Interviewer: The target is elongation factor P from Erythrobacteraceae, possibly just one domain of it: MTRSLSFAALLGAISSTAFAQGPIDTVLRGPYVCELPGDAAGRAGIPQPDRSFTIESSSRYTAPQGAGTYLRRGVRLDMTSGPRKGEAYLVVRPGFLRERQADGTPGRLRCVLQS

The starting antibody Fv, numbered sequentially along each chain: VH: QVQLQQSDAELVKPGASVKISCKASGYVSSSSPFHWVKQKPEQGLEWIGYIGPLNGYTKYNEKFKGKATLTADKSSSTAYMQLNSLTSEDSAVYFCKMGSQIYWGQGTTLTVSS VL: DIVMTQSQKFMSTSLGNRVSVTCKASQNINKLLAWFQQKPGQSPKTLIYSASNRYSGVPDRFTGSGSGTDFTLTINNVQSEDLAEYFCQQLTSLPLTFGGGTKLEIK

Folding the sequences together gives this model.
């Protein structure tokens, strides 16, 4: 009985560890300006103002389109409500985000905190 | 490079409805919104609204609420704008744009004539 | 709504001259302003983003300046192909409003 429960608990733990793939965390607060890559001549990126957003306290964001919530697990940032719901990012380093594509790889859009 | 291809010019009668399409090709973030702009001949540009193709969220300029309806099909990277209850004041060139201010469609001329 | 004003509807100049197109915002928009060029029968093309950054392929004779409420597009060494209408647009808040346009004529 305990051995069967231990086996089921291990399967349950495997499910739990799949959800614990990184700590729940926050994103540095402030305005993030999003850009596509610039020219090879070293020009600054090409701004995407309609993709920009501000990270707020209490796991909220604001954007020109309205407000919502986010969830960060490890390096993965997901917009969970509001006008940007479903958008996905990678936290490359504090204050530096890249769009996360459906296959989990980085997209070309980058969003940088403006202090 | 992103290209925005809009549907052909339309000639319609007052009171009708029209649906203009805008298809994006090239590198496009699946979450990039489409914006729509109206230009009357020899006049300024007016922002109509936007739609997020990922979640269908829309925001309209108050002036165009009830006139325009924005929809999108994320699987084909295509946005649509329906204009209802057409009058001669709706005769204009309509542009879609993406990347906010960077990529413009070629425009769709709408002529409302009795 | 933020009102964008281009006080000069028409400007006339000669080849090789310098011309300045102005745009005034009704409130502070920082540097979130773009300039577009529209030649007759064509869609607008982006010249300047973020008030002062030239878009890829734009000749360096086009420069943008300003922040806050007062912005200027300067065209140095005007060429015949610069015959166009020039618009500004603010990108800080919805609705994303445009200036009324300035038509540049070449004598």
């Amino acid at each position: 009985m305990t051995r069967s429960l231990s086996f089921a608990a291990l399967l349950g733990a495997i499910s739990s560890t799949a959800f614990a793939q990184g700590p729940i965390d926050t994103v540095l607060r402030g305005p993030y300006v999003c850009e596509l890559p610039g020219d090879a001549a070293g020009r600054a990126g090409i701004p995407q103002p309609d993709r920009s957003f501000t990270i707020e306290s209490s796991s909220r964001y604001t954007a020109p389109q309205g407000a919502g919530t986010y969830l960060r697990r490890g390096v993965r940032l997901d917009m969970t409500s509001g006008p940007r719901k479903g958008e996905a990012y990678l936290v490359v380093r504090p204050g530096f985000l890249r769009e996360r594509q459906a296959d989990g790889t980085p997209g070309r859009l980058r969003c940088v905190l403006q202090s | 490079q992103v290209q925005l291809q809009q549907s052909d010019a339309e000639l319609v009668k007052p009171g009708a409805s029209v649906k203009i399409s805008c298809k994006a090709s090239g590198y496009v973030s699946s979450s990039s919104p489409f914006h729509w702009v109206k230009q009357k001949p020899e006049q300024g540009l007016e922002w109509i609204g936007y739609i997020g193709p990922l979640n269908g969220y829309t925001k309209y300029n108050e002036k165009f609420k009830g006139k325009a309806t924005l929809t999108a099909d994320k699987s084909s990277s295509t946005a649509y704008m329906q204009l209802n209850s057409l009058t001669s004041e709706d005769s204009a060139v309509y542009f879609c744009k993406m990347g906010s201010q960077i990529y413009w469609g070629q425009g769709t001329t709408l002529t409302v004539s009795s | 709504d933020i009102v964008m004003t281009q006080s000069q509807k028409f400007m006339s100049t000669s080849l090789g001259n310098r011309v300045s197109v102005t745009c005034k915002a009704s409130q502070n928009i920082n540097k979130l302003l773009a300039w577009f060029q529209q030649k007759p029968g064509q869609s607008p093309k982006t010249l300047i983003y973020s008030a002062s950054n030239r878009y890829s392929g734009v000749p360096d004779r086009f420069t943008g300046s300003g922040s806050g409420t007062d912005f200027t597009l300067t065209i140095n060494n005007v060429q015949s192909e610069d015959l166009a209408e020039y618009f500004c647009q603010q990108l800080t808040s919805l609705p994303l409003t445009f200036g009324g346009g300035t038509k540049l004529e070449i004598k």

Designer: Every structure and binding outcome here is a prediction, with no measured affinity behind it.

Interviewer: What does heavy-chain Y103E do?

Designer: Predicted binding stays about the same. This CDR-H3 tyrosine only grazes target L36, and glutamate finds no lasting partner. Heavy-chain contacts with target Q48 and Q65 appear while light-chain packing against target P47 and P49 fades. The baseline keeps Y103.

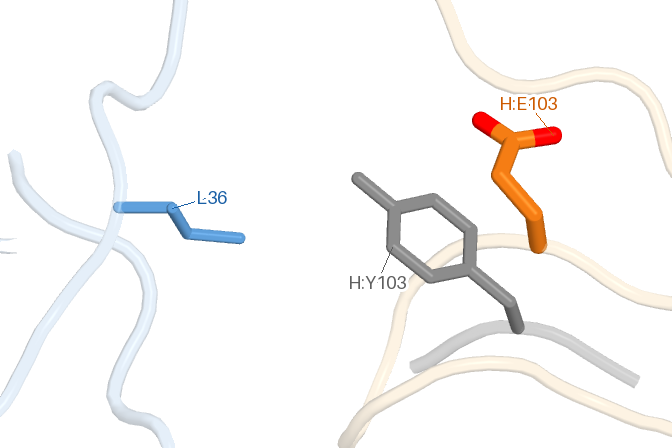
Heavy-chain Y103E near target L36, with the old side chain gray, the new one orange and target residues blue. Only one of the repeated predictions is pictured each time, with dashes for its possible hydrogen bonds; a bond that most other predictions lack is treated as absent in the text.

Interviewer: How about heavy-chain S30T and Q101W with light-chain L94Y?

Designer: This candidate is predicted to improve binding and becomes the baseline. In CDR-H3, Q101 only skims target P47 and P49, whereas tryptophan lays its broad ring against I46 and P47. In CDR-L3, Y94 keeps leucine's contact with target P64 and adds a hydrogen bond to Q65. Heavy-chain position 30 brushes target E99 either way. The aromatics are plausible contributors, but no change is isolated.

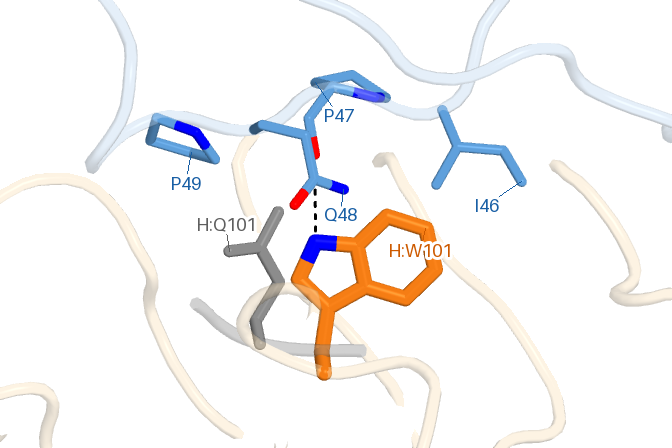
Heavy-chain Q101W beside target I46, P47, Q48 and P49.

Interviewer: And heavy-chain Y57F and W101Q with light-chain L32Y?

Designer: They are predicted to impair binding, so the baseline stands. Phenylalanine lacks the hydroxyl of Y57, a CDR-H2 residue that hydrogen-bonds to the target's Q65 backbone and rests against Q65 and P83. Glutamine gives up the tryptophan ring, and CDR-L1 gains bulk near target P49. The candidate has no reliable placement, so its new contacts are unknown.

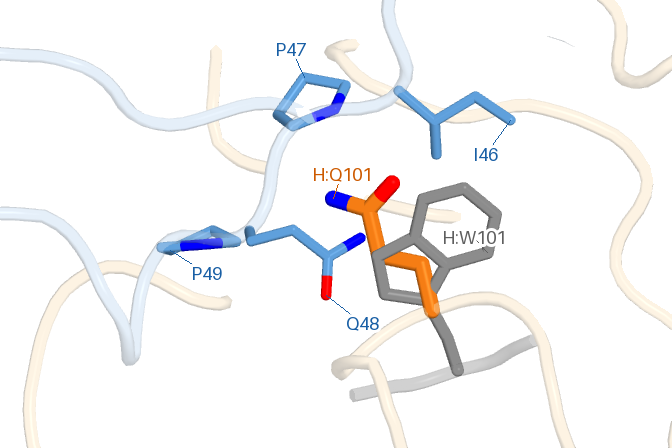
Heavy-chain W101Q with target I46, P47, Q48 and P49.

Interviewer: What about heavy-chain Y57M and G99S with light-chain Y94Q?

Designer: Binding is predicted to be strongly impaired, and none is kept. The changes remove the tyrosines that meet target P64, Q65 and P83, and add a side chain to a CDR-H3 glycine whose backbone bonds to target Q48. Any could matter, and the modelled complex is too uncertain to tell.

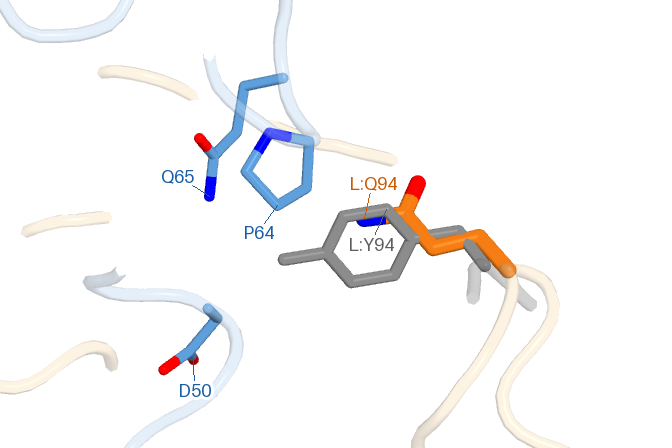
Light-chain Y94Q, overlaid on the earlier design's pose, with target D50, P64 and Q65.

Interviewer: What happens with heavy-chain P33G?

Designer: It is predicted to impair binding, so proline stays. P33 in CDR-H1 sits against target R51, while the glycine candidate settles into no dependable pose. Glycine may both remove contact surface and loosen the loop.

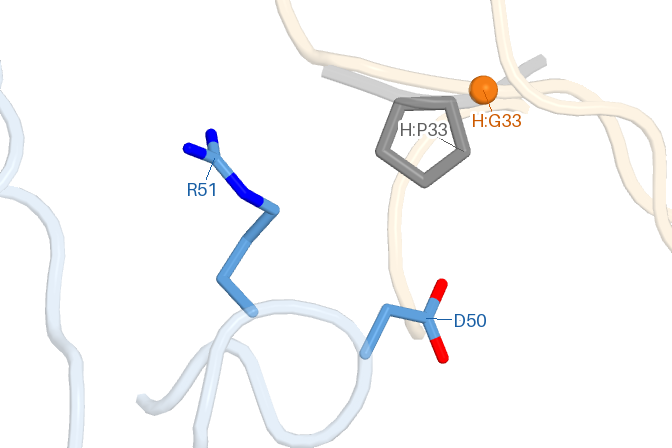
Heavy-chain P33G beside target D50 and R51.

Interviewer: And heavy-chain T30I?

Designer: The prediction is essentially unchanged, and T30 remains. Threonine grazes target E99, and isoleucine grazes E99 and Q101, so the extra hydrophobic surface seems to find little to cover. Elsewhere, heavy-chain P33 shifts from target R51 to D50, and some packing against target I46 and Q65 slips.

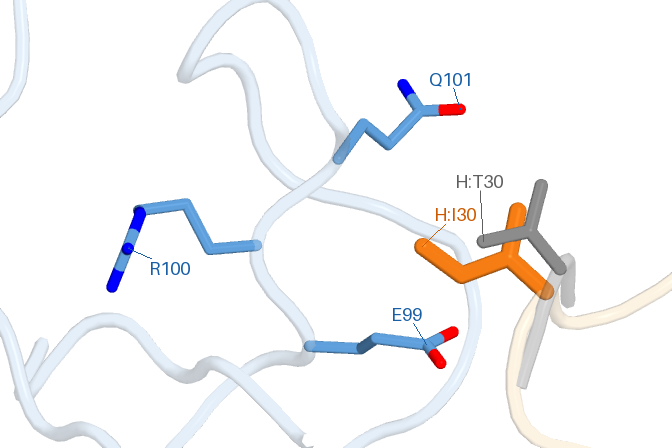
Heavy-chain T30I near target E99, R100 and Q101.

Interviewer: How do light-chain L91Q and Y94L fare?

Designer: The pair is predicted to impair binding severely and is dropped. Glutamine puts a polar group where L91 lightly meets target P49, and leucine cannot make Y94's hydrogen bond to target Q65. With no trustworthy pose, either explanation remains an inference.

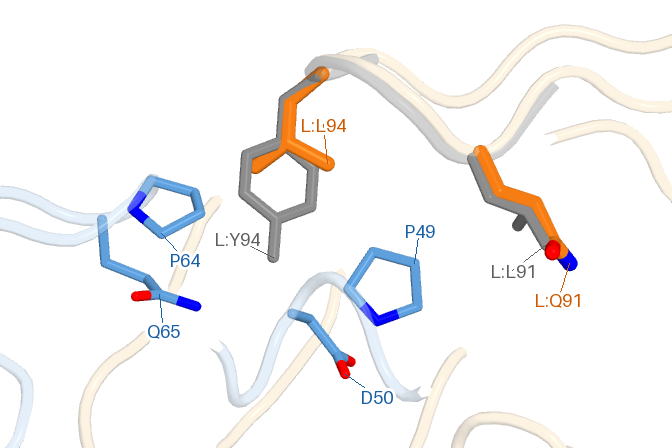
Light-chain Y94L and L91Q, overlaid on the earlier design's pose, with target P49, D50, P64 and Q65.

Interviewer: What does heavy-chain S32D do?

Designer: This change is predicted to improve binding greatly, giving a new baseline. Serine in CDR-H1 hardly reaches target R51, but aspartate forms a salt bridge with it. Heavy-chain S31 loses its hydrogen bonds to target R51 and E99, while heavy-chain P33, L54 and S100 settle against target D50, G86 and Q48, respectively. Pairing the arginine with a negative charge apparently outweighs the lost neutral bonds.

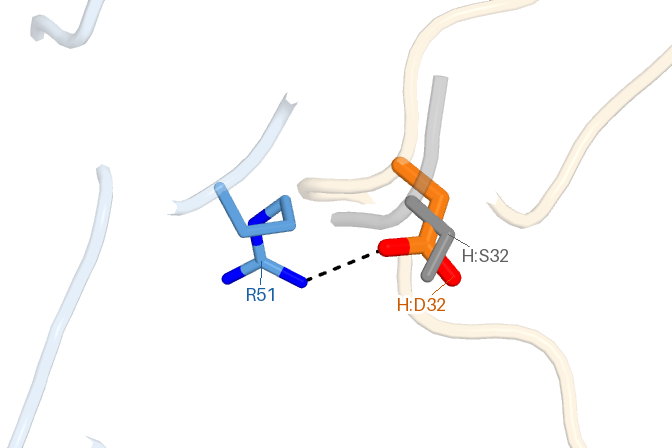
Heavy-chain S32D beside target R51.

Interviewer: And heavy-chain Y57T?

Designer: It is predicted to impair binding sharply, so the baseline keeps tyrosine. That ring rests against target P83, and the threonine candidate cannot be placed with confidence. Shrinking this side chain may leave space that nothing else fills.

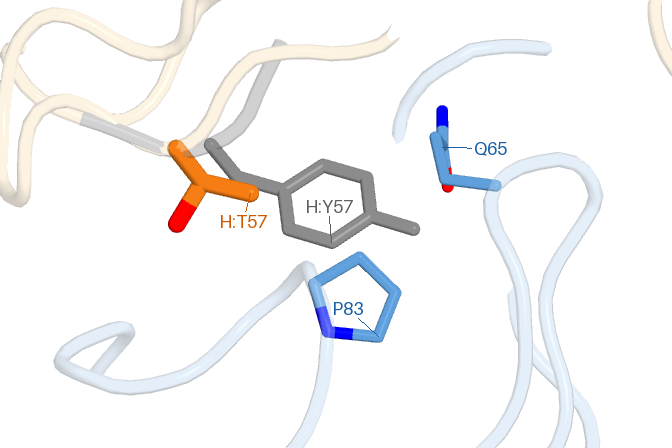
Heavy-chain Y57T with target Q65 and P83.

Interviewer: What if heavy-chain Y57T comes with heavy-chain I102L and light-chain L91V?

Designer: Together they are predicted to impair binding badly, and the baseline holds. T57 touches target P83 and bonds to its backbone, L102 meets target I46 as isoleucine does, and V91 sits closer against target P49 than leucine. These reasonable-looking contacts do not explain the loss.

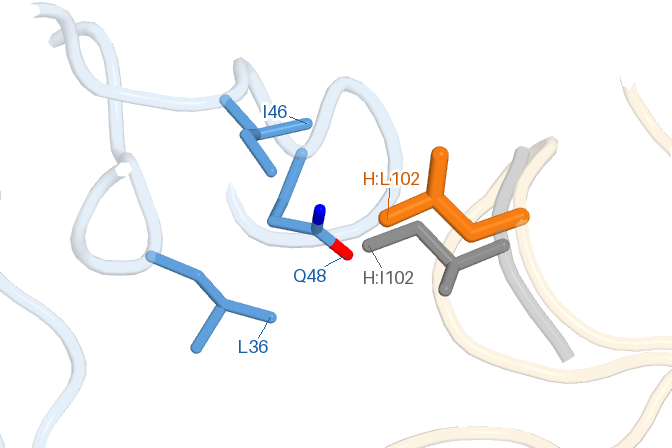
Heavy-chain I102L with target L36, I46 and Q48.

Interviewer: What about heavy-chain I102L alone?

Designer: Even alone, it is predicted to impair binding heavily, so isoleucine stays. I102 in CDR-H3 fits against target I46, while leucine only brushes L36, I46 and Q48. Hydrogen bonds also vanish from heavy-chain G99 to target Q48, heavy-chain W101 to target P47, and light-chain S56 to target D39. The two side chains are equal in size, so isoleucine's branching near the backbone may help shape the loop.

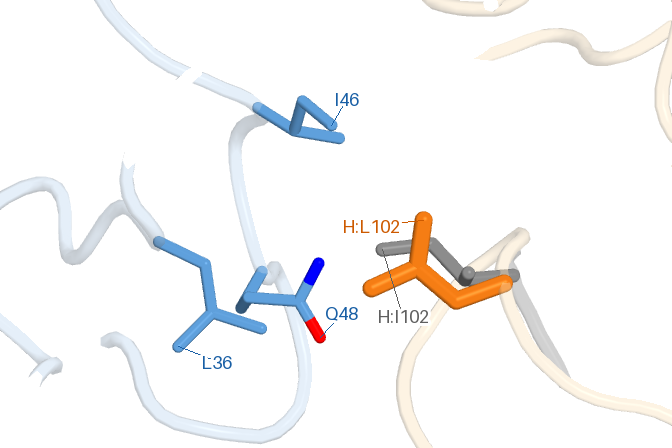
Heavy-chain I102L near target L36, I46 and Q48.

Interviewer: And light-chain L32Y by itself?

Designer: Predicted binding is greatly impaired, and leucine is retained. Tyrosine makes fuller contact with target P49 than leucine's glancing touch, but light-chain S56 loses its hydrogen bond to target D39. The larger ring may nudge the light chain out of position, though the contacts hardly account for so large a drop.

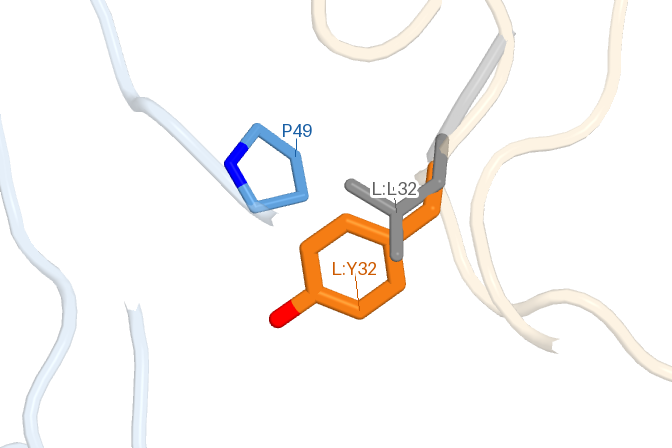
Light-chain L32Y beside target P49.

Interviewer: How does heavy-chain Y57T pair with heavy-chain I102L?

Designer: This candidate is predicted to impair binding markedly and is set aside. It alters the residues facing target P83 and I46, and no credible pose emerges. Each change is unfavorable alone, and neither compensates for the other.

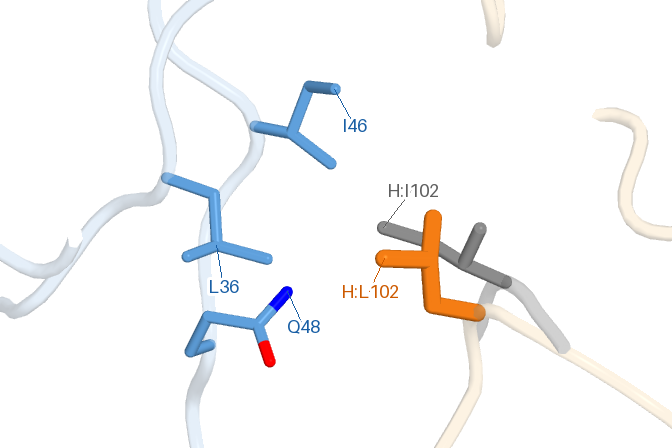
Heavy-chain I102L with target L36, I46 and Q48 drawn.

Interviewer: What about heavy-chain Y57F with light-chain Y94L?

Designer: They are predicted to impair binding substantially, leaving the baseline in place. F57 preserves the ring contact with target P83. L94, however, only skims target P64, losing tyrosine's close fit against P64 and Q65 and its hydrogen bond to Q65. That points toward position 94, though a role for the missing hydroxyl at 57 cannot be excluded.

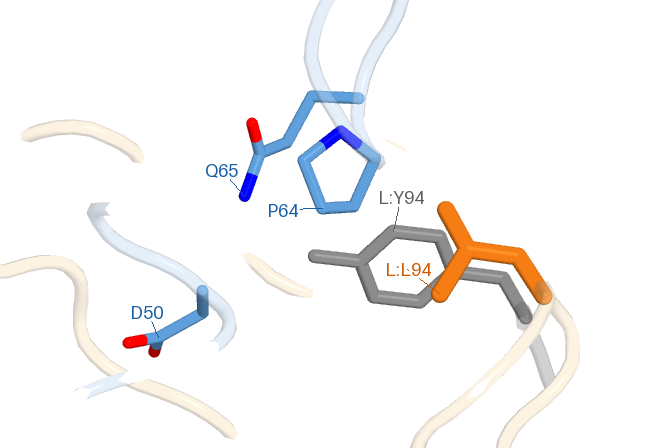
Light-chain Y94L with target D50, P64 and Q65.

Interviewer: And heavy-chain Y50I with heavy-chain L54V?

Designer: These CDR-H2 changes are predicted to impair binding steeply, and neither carries forward. Y50 lies against target Q65, whereas isoleucine makes only faint contact with D50 and Q65. L54 spans target G86 and E87, while valine reaches only G86. Both replacements seem too short, but their effects cannot be separated.

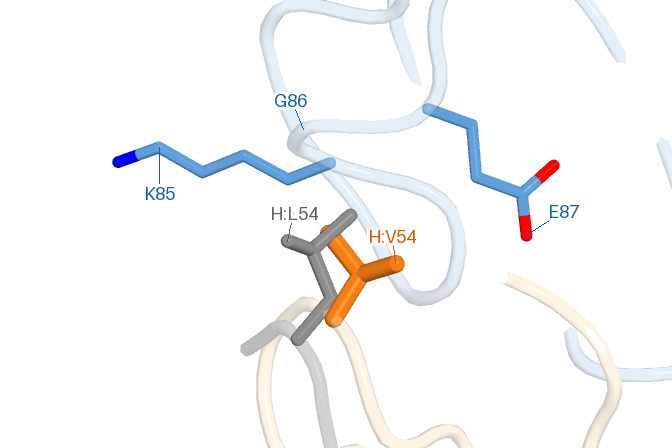
Heavy-chain L54V beside target K85, G86 and E87.

Interviewer: What comes of heavy-chain Y27M, S31R and S100P?

Designer: Binding is predicted to be severely impaired, so all are discarded. In the baseline, Y27 leans on target R108, S31 fits against target E87, and S100 meets target Q48 and hydrogen-bonds to D50. Methionine lacks the ring, arginine brings bulk and positive charge near target R51, and proline cannot donate a hydrogen bond. These are only possible causes, since the pose is unresolved.

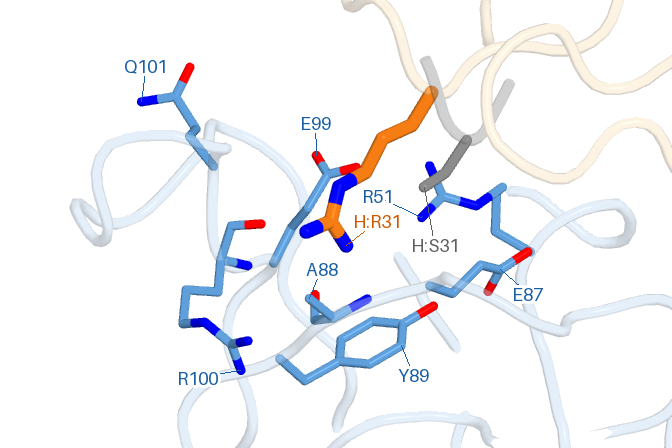
Heavy-chain S31R, overlaid on the earlier design's pose, with nearby target residues including R51, E87 and E99.

Interviewer: How about heavy-chain G52I with heavy-chain Y57T?

Designer: The pair is predicted to improve binding and becomes the baseline. G52 in CDR-H2 has no steady target contact, while isoleucine lightly touches target Q65 and P83. T57 keeps tyrosine's contact with P83 and adds a hydrogen bond to its backbone. Since Y57T alone is strongly unfavorable, I52 makes the difference, perhaps by filling space the ring vacates. Whether G52I would help alone is unknown.

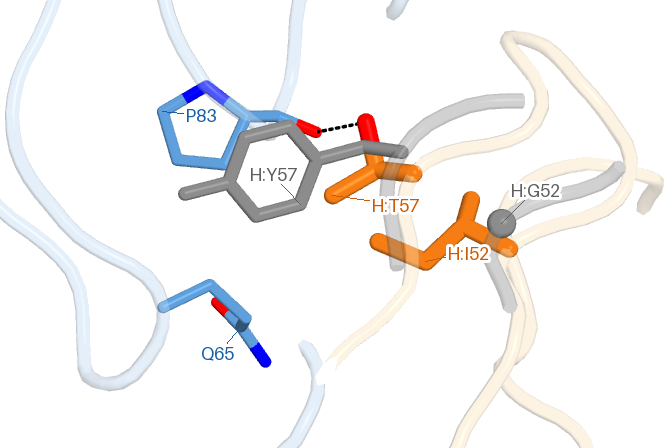
Heavy-chain Y57T and G52I with target Q65 and P83.

Interviewer: Which design is best overall?

Designer: This latest baseline, carrying heavy-chain S30T, S32D, G52I, Y57T and Q101W and light-chain L94Y. It is predicted to bind far better than the start, with a confidently modelled interface.

Its sequence: VH: QVQLQQSDAELVKPGASVKISCKASGYVSTSDPFHWVKQKPEQGLEWIGYIIPLNGTTKYNEKFKGKATLTADKSSSTAYMQLNSLTSEDSAVYFCKMGSWIYWGQGTTLTVSS VL: DIVMTQSQKFMSTSLGNRVSVTCKASQNINKLLAWFQQKPGQSPKTLIYSASNRYSGVPDRFTGSGSGTDFTLTINNVQSEDLAEYFCQQLTSYPLTFGGGTKLEIK

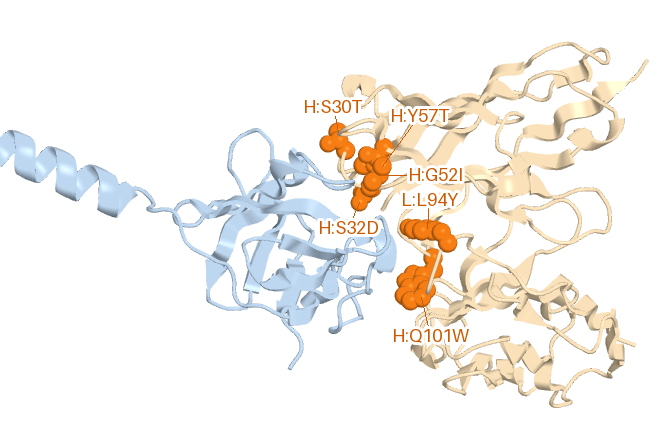
The final complex, with the target pale blue, the binder pale orange and side chains that differ from the start as orange spheres.

Interviewer: What does this target want from a binder?

Designer: The predictions favor a negative charge at heavy-chain 32 facing target R51, with proline beside it. Neighboring target D50 takes hydrogen bonds from heavy-chain H35 and S100 and light-chain Y94. The target's I46 to P49 stretch suits well-fitted hydrophobic side chains, namely heavy-chain W101 and I102 and light-chain Y49 and Y55.

Around target P64 and Q65, the predictions favor tyrosines at light-chain 94 and heavy-chain 50. Target P83 accepts either heavy-chain Y57 or, better, T57 supported by I52. The best design also retains heavy-chain L54 against target G86 and E87, and heavy-chain Y27 against target R108. Heavy-chain 30 and 103 appear tolerant of the changes tried.

They disfavor glycine at heavy-chain 33, leucine at heavy-chain 102, tyrosine at light-chain 32, threonine at heavy-chain 57 without that support, and combinations that remove light-chain Y94 or shorten heavy-chain 50 and 54.